The starting design was a 70-residue minibinder that lay with its fourth strand paired against a strand of its target, the 4a-hydroxytetrahydrobiopterin dehydratase from Chloroflexota, and its first helix resting on a neighbouring target helix. All structures and binding effects described here were predicted by computation, and none was measured.

Target sequence: MEELANQKCVACDRGAPKADDGLIHQFLQTSDDWDLVKEDDIPKLMRIYKFNNFKSALEFSNLIGDMAEEEGHHPLIITEWGKVTIKWWTHKIKNLHLNDLIAAAKTENLYINVSQ

Starting binder sequence: RYKPFSSDNYPYVDFENYKNIKYYEFEIDGYIIVIYELDDDKTNKTTYLITIYDKDGNPVFELLRIRRKQ

Computed backbone of the complex, before any changes:
Amino acid sequence: MEELANQKCVACDRGAPKADDGLIHQFLQTSDDWDLVKEDDIPKLMRIYKFNNFKSALEFSNLIGDMAEEEGHHPLIITEWGKVTIKWWTHKIKNLHLNDLIAAAKTENLYINVSQ
Amino acid sequence: RYKPFSSDNYPYVDFENYKNIKYYEFEIDGYIIVIYELDDDKTNKTTYLITIYDKDGNPVFELLRIRRKQ
């Protein structure tokens, strides 16, 4: 988790390799709150974050947005009253890329920093 | 009939590596929901595999979740 969060997302083209399956497995084993989902045959890393109100949920969503702009890699963010759902995947390859693990780890660090 | 989750996309989930396997199947509004619980004594964690099939038997949603045992 921490080693991934310290890495930088890189440019990804259609020929980029999918994320290493062993690394995905390790991420899921060490992060008790993230899931691997597959929708329309596309694997995605997903977590739901809970908050006490809409303002806190929206503030967290904006922090993720700022990080996504800095990294050049963007998630699906669903913001609701008291809840933010985050999905990371790489659209160009319709699969998980190392960038998605990096971004998920950075998302987790943002949450830890605001929930303290 | 119902395939294990992600055998092509997640090869590290091999049912023979798990000591205790629980299987659940539900039908809701014509969808079939299949749940496997795979206990791993080595890591003290449970792997959950959830697949939702449509009326034609096609998978429309899959989830892999690993959590600490309670």

Binder residues E62 and L64 formed backbone hydrogen bonds with target K38 and L36, respectively, and E62 also made a salt bridge to K38. Binder F61 and L63 covered target V37, while I66 lay against target L28 and Q29. Three binder arginines met an acidic patch, R65 and R67 pairing with target D35 and R68 with target D32. From the binder's helix, Y10, P11 and Y12 contacted the surface around target D21 and H25, and from its third strand K45 hydrogen-bonded to the backbone of target Q29. Each trial applied several substitutions together to the best binder so far, termed the incumbent.

Trial 1 combined P11D, E62S, I66R and R68E, and was predicted to be strongly deleterious. The variant could not be placed reliably on the target. Charge repulsion was a plausible cause, since acids now occupied the positions that had faced target D21 and D32.

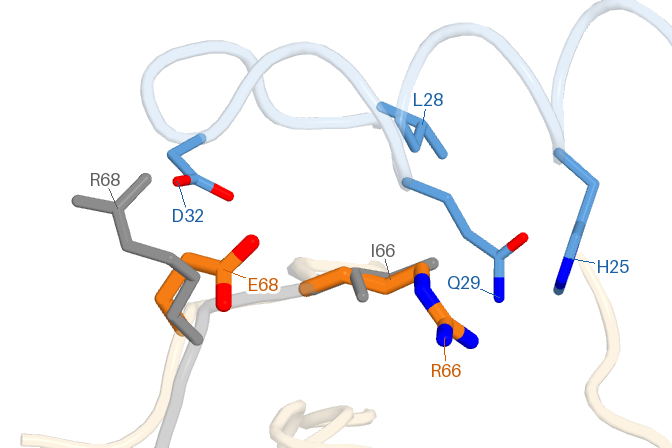
I66R and R68E overlaid on the incumbent's pose near target L28, Q29 and D32, with old side chains gray, new ones orange and target residues blue. In every panel, a dashed line is a polar contact in that particular model; the text goes by what most predictions agree on, which may be fewer bonds.

In trial 2, K45R, F61S, E62D and L63D gave a design far inferior by the score. No dependable binding mode emerged. F61 and L63 had both covered target V37, and small polar replacements presumably suited that nonpolar side chain poorly.

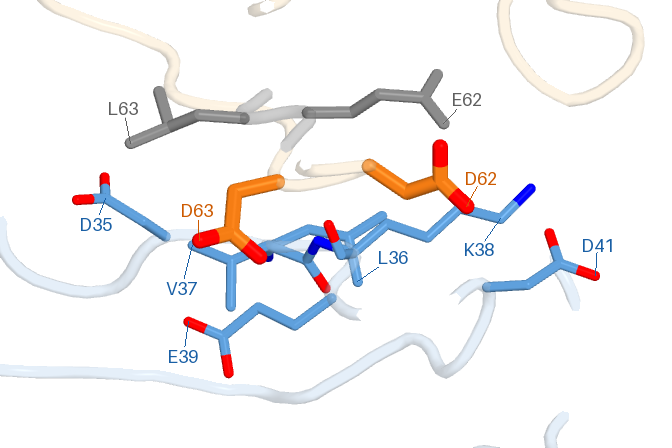
E62D and L63D overlaid on the incumbent's pose beside target D35, V37 and K38.

K45H, L63M and R67Y, tested in trial 3, were predicted to be very harmful. H45 and M63 preserved the earlier contacts, but Y67 only grazed target D32, giving up the arginine's hydrogen bonds to the target backbone and its salt bridge to D35. Binder R68 also lost its salt bridge, suggesting that the strand's end had loosened from the acidic patch.

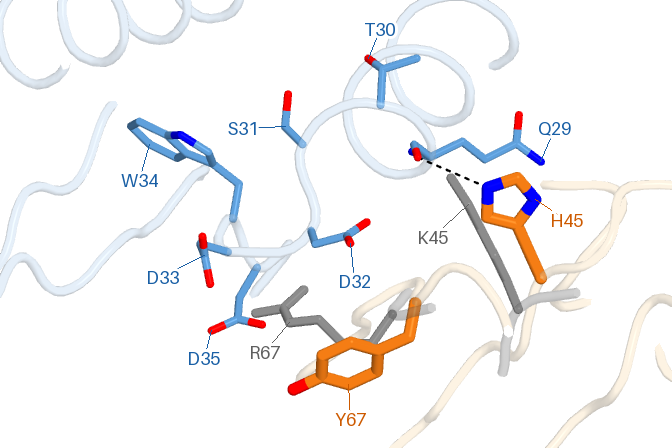
R67Y and K45H with target Q29, D32 and D35.

Trial 4 introduced Y10A, P11Y, I66E and R67Q, with a strongly deleterious predicted effect. The binder's position was uncertain. Glutamate was probably a poor partner for target L28, and neutral glutamine could not reproduce the salt bridge to target D35.

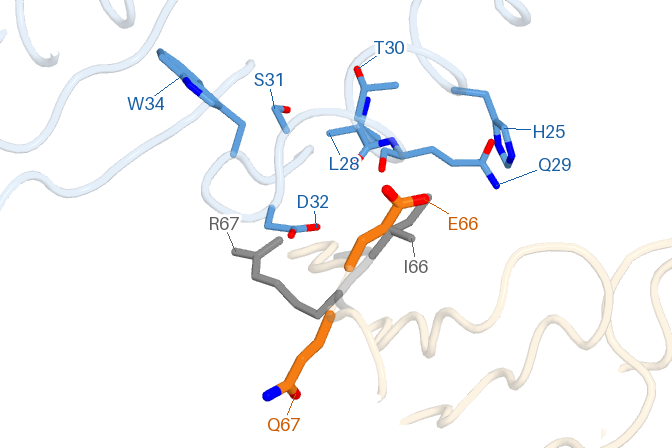
R67Q and I66E overlaid on the incumbent's pose near target L28, Q29 and D32.

For trial 5, the set N9M, Y10I, L63M and L64I was predicted to be roughly neutral and was not retained. Whereas N9 had scarcely reached target K38, the longer, nonpolar M9 lay against L36, V37 and K38. M63 and I64 maintained the strand contacts. The added packing may have been offset by the loss of Y10's hydrogen bond to target H25 and of binder E62's salt bridge.

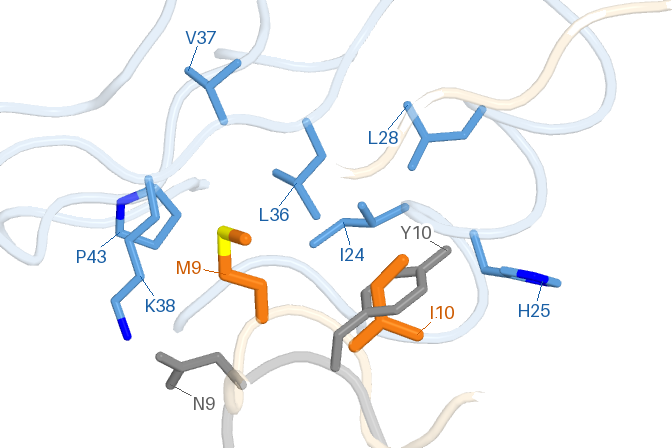
Y10I and N9M with target H25, L36, V37 and K38.

With L63F, R67E and R68K, trial 6 was far inferior by the score. F63 touched target D35 but no longer V37, and E67 and K68 made only marginal contact with target D32. Reversing the charge at position 67 probably disfavoured approach to the acidic patch.

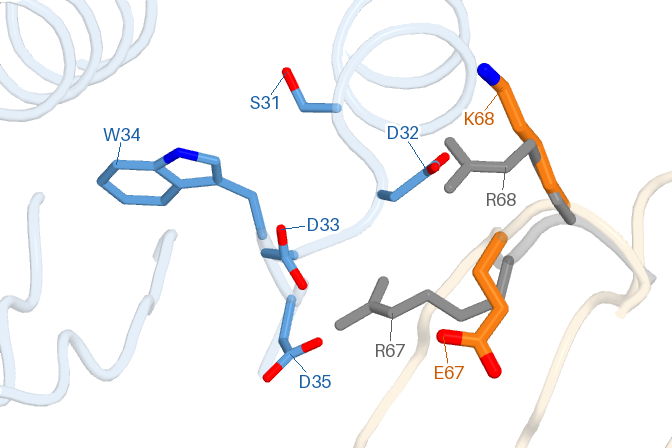
R67E and K68, from R68K, with target D32, D33 and D35.

Trial 7 tested F5Y, Y10W, L64K and R67L, which together were predicted to be very harmful. The binder adopted a different pose, in which Y5 hydrogen-bonded to target D35 and rested on L36, but the other three new residues had no persistent contact. The gain apparently could not compensate for losing the strand pairing at position 64 and the salt bridge at 67.

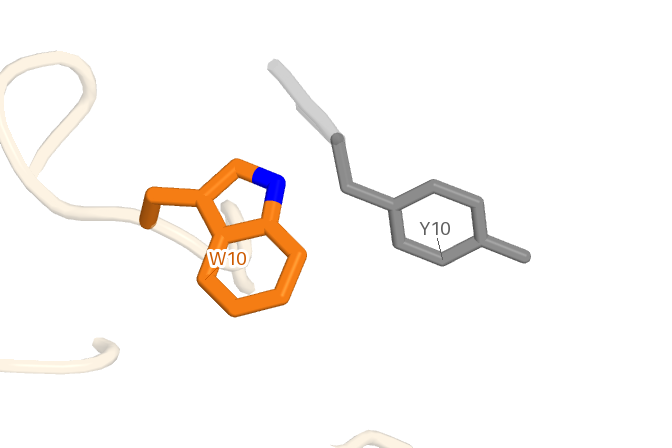
Y10W, with the incumbent overlaid on the new pose and no target residue near enough to draw.

The substitutions of trial 8, Y12L, L63M, R67L and R68E, were predicted to be highly deleterious. No trustworthy complex was obtained. The variant lacked the ring that had lain against target D21, G22 and H25, as well as two arginines that had complemented the target's aspartates, and either loss could have mattered.

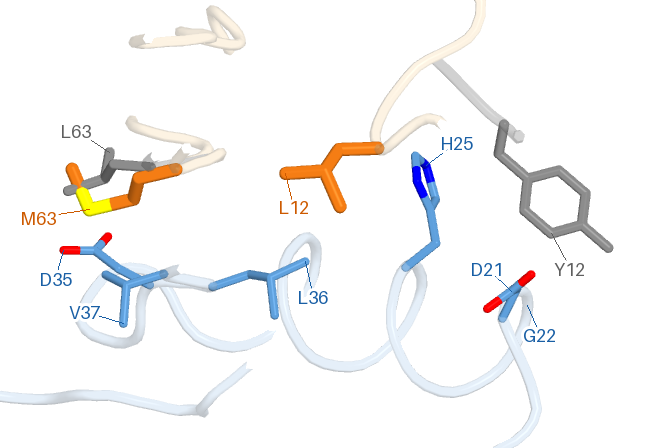
Y12L and L63M overlaid on the incumbent's pose near target D21, H25 and V37.

Trial 9, comprising V60A, L63D, L64K and R68Y, was much inferior by the score. Its binding mode was unresolved. Charged residues had replaced the leucines that contacted target V37 and L36, and shielding those charges from water would probably be costly.

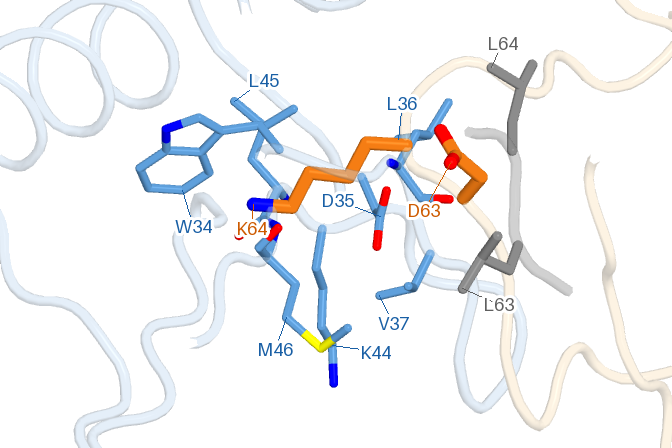
L64K and L63D overlaid on the incumbent's pose beside target D35, L36 and V37.

F5M, Y10K and F61I followed in trial 10 and were predicted to be very harmful. M5 gained packing against target L36, but K10 kept none of the tyrosine's steady contacts. I61 merely brushed target K38, and neither it nor binder L63 now covered V37, suggesting that the smaller residue could not stand in for the aromatic ring.

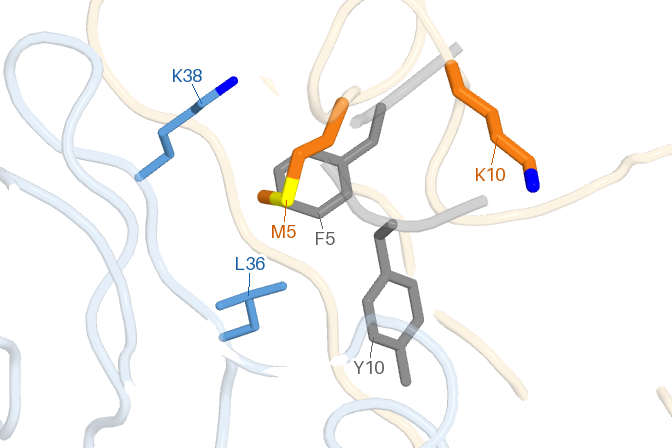
Y10K and F5M near target L36 and K38, with the incumbent overlaid on the new pose.

In trial 11, V60M, L63V and I66L were predicted to be strongly deleterious. The variant had no reliable placement, although every substitution preserved nonpolar character. The former contacts, including L63 with target V37 and I66 with target L28, did not explain so large an effect.

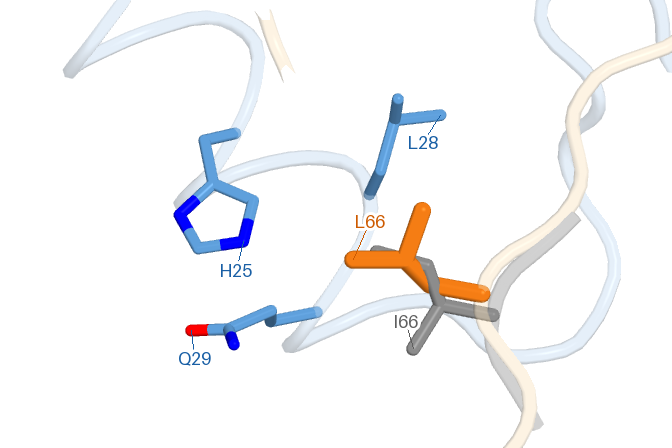
I66L with target H25, L28 and Q29.

Trial 12 brought together K45T, L64Y, I66D and R67N, and proved far inferior by the score. Its contacts could not be assigned with confidence. As in trial 4, an acid replaced the isoleucine beside target L28 while position 67 lost its charge, so the same explanation may have applied.

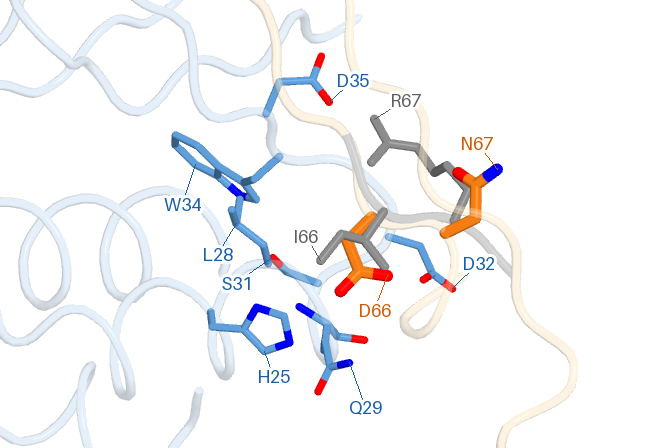
R67N and I66D overlaid on the incumbent's pose near target L28, D32 and D35.

For P11M, K45E and F61M in trial 13, the predicted effect was very harmful. The modelling gave no convincing pose. Possible causes included the loss of the ring over target V37 and E39 and the added negative charge facing an already acidic site.

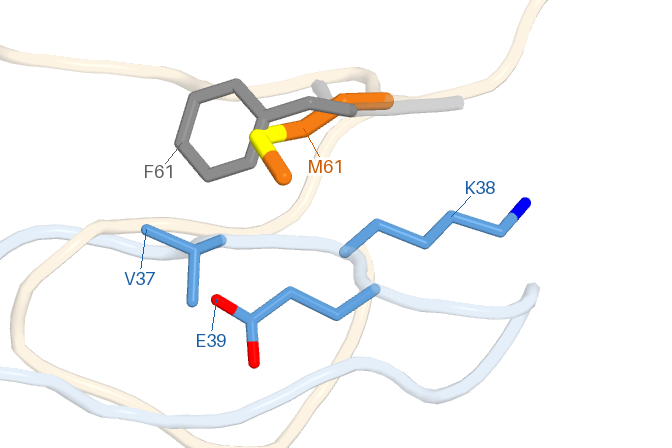
F61M overlaid on the incumbent's pose beside target V37, K38 and E39.

Trial 14 applied E62T, L63T, R65W and R67K, a combination predicted to be highly deleterious. The complex was poorly defined. Threonine and tryptophan could not form the salt bridges that E62 and R65 had made to target K38 and D35, and keeping a positive charge at position 67 was evidently insufficient.

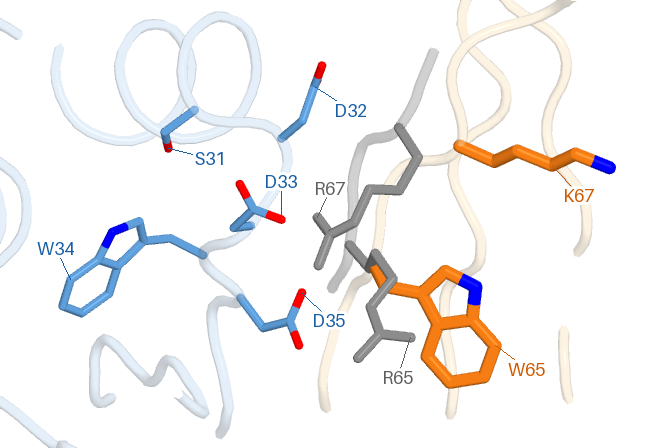
R67K and R65W overlaid on the incumbent's pose near target D32, D33 and D35.

K45R, F61Y and L63I made up trial 15 and were predicted to be essentially harmless, leaving the incumbent in place. R45 still hydrogen-bonded to the backbone of target Q29, Y61 covered target V37 and E39, and I63 contacted target D35 and V37. These similar side chains appeared to fill the same roles, although binder E62 lost its salt bridge.

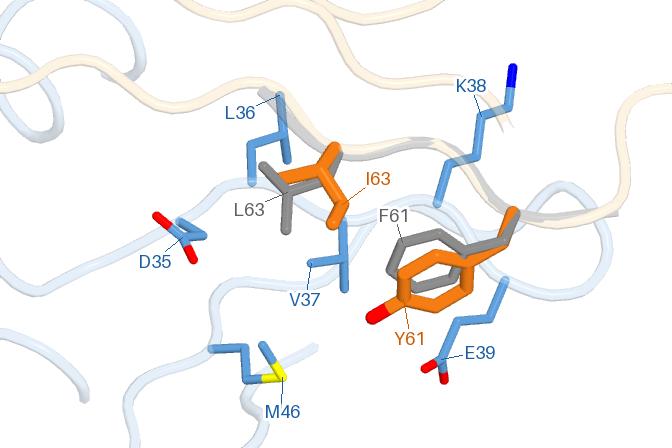
F61Y and L63I with target D35, V37 and E39.

Trial 16 carried P11Q, E62V, L63K and R68A and was much inferior by the score. No pose could be established. The side chains that had formed salt bridges with target K38 and D32 were gone, and lysine was probably a poor replacement for leucine against target V37.

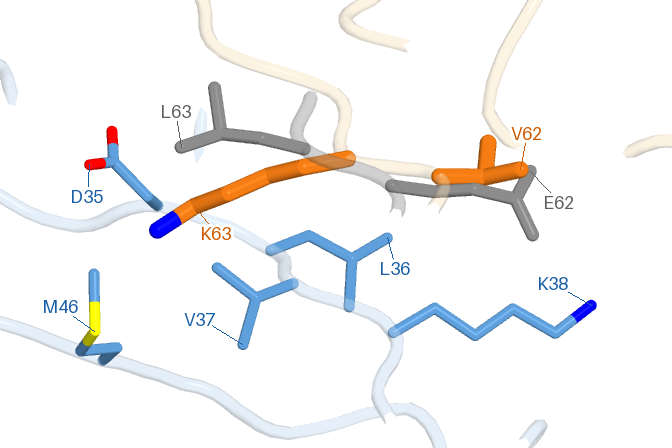
L63K and E62V overlaid on the incumbent's pose beside target D35, V37 and K38.

In trial 17, F61Y, L64V and R65V were predicted to be very harmful. The binder could not be confidently positioned. Because F61Y had been tolerated in trial 15, suspicion fell on the shorter side chain against target L36 or the removal of R65's salt bridge to target D35.

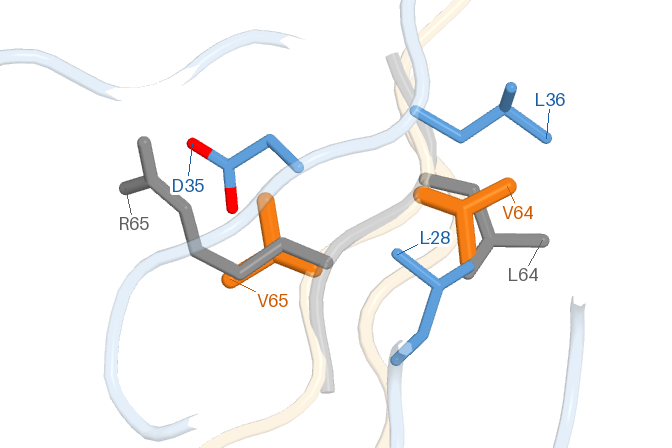
L64V and R65V with target L28, D35 and L36.

Trial 18 combined N9M, P11K, I21V and R68K, and was predicted to be beneficial; all four substitutions passed into the new incumbent. M9 again lay across target L36, V37 and K38. Where proline had only rested against target D21, K11 added a salt bridge. K68 traded the arginine's salt bridge for a backbone hydrogen bond to target D32, and binder position 21 had no persistent target contact before or after.

Elsewhere, binder Y12 gained a hydrogen bond to target D21, and binder D8 paired with target K38, though it also approached the like-charged target D41. Binder E62 lost its salt bridge and Y10 its packing on target L36. Better engagement of the helix was a reasonable explanation, but no single substitution could be credited.

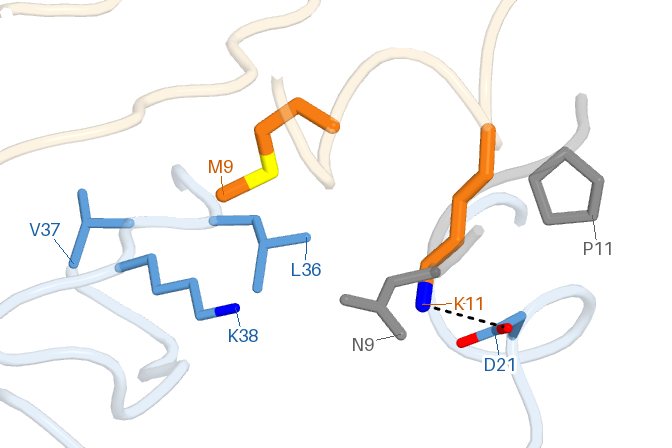
N9M and P11K near target D21, L36, V37 and K38, with the earlier binder overlaid on the new pose.

Trial 19 added F5L, L63M and L64I to this incumbent, and the result was superior by the score and was retained. Position 5 remained without steady target contact. M63 kept the packing on target D35 and V37, and I64 stayed paired with target L36 but no longer contacted L28. Binder D14 gained a hydrogen bond to target H25, E62 recovered its salt bridge, and D8 was no longer close to target D41, while M9 and I66 lost contact with target V37 and Q29, respectively. Since the substituted residues gained no partners, the predicted benefit may have come from these indirect adjustments.

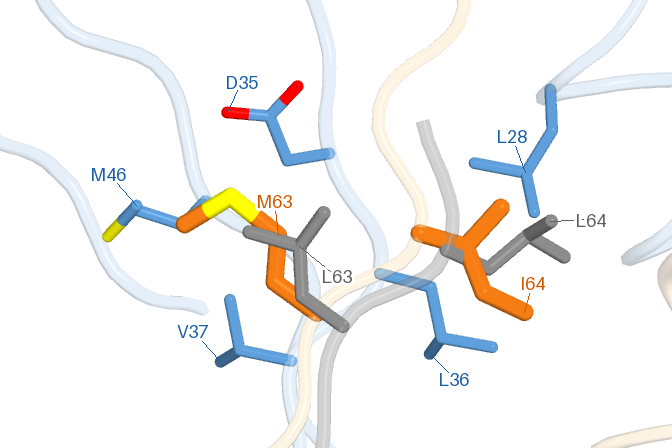
L63M and L64I with target L28, D35, L36 and V37.

This design was the best overall. It carried F5L, N9M, P11K, I21V, L63M, L64I and R68K, was far superior to the starting design by the score, and had a confidently predicted interface.

Final binder sequence: RYKPLSSDMYKYVDFENYKNVKYYEFEIDGYIIVIYELDDDKTNKTTYLITIYDKDGNPVFEMIRIRKKQ

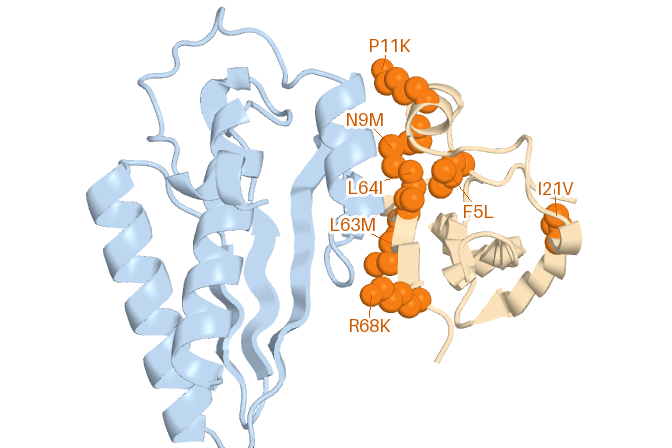
The whole final complex, with the target pale blue, the binder pale orange and side chains that differ from the start as orange spheres.

Taken together, the predictions favoured a binder strand paired through positions 62 and 64 with target K38 and L36. Its packing was best served by an aromatic residue at 61, methionine, leucine or isoleucine at 63, leucine or isoleucine at 64, and isoleucine at 66 against target L28. Around this core they favoured complementary charges: glutamate at 62 for target K38, arginines at 65 and 67 for target D35, and lysine or arginine at 68 for target D32. On the binder's helix, the preferred combination was D8 and M9 against the target strand, with K11 and Y12 engaging target D21.

The predictions disfavoured acids facing the target's aspartates and polar or charged residues at binder positions 63, 64 and 66, where even some nonpolar replacements appeared in much inferior designs. Every variant that replaced binder E62, R65, I66 or R67 was also far inferior by the score, although always alongside other substitutions, so the predictions favoured leaving these residues intact.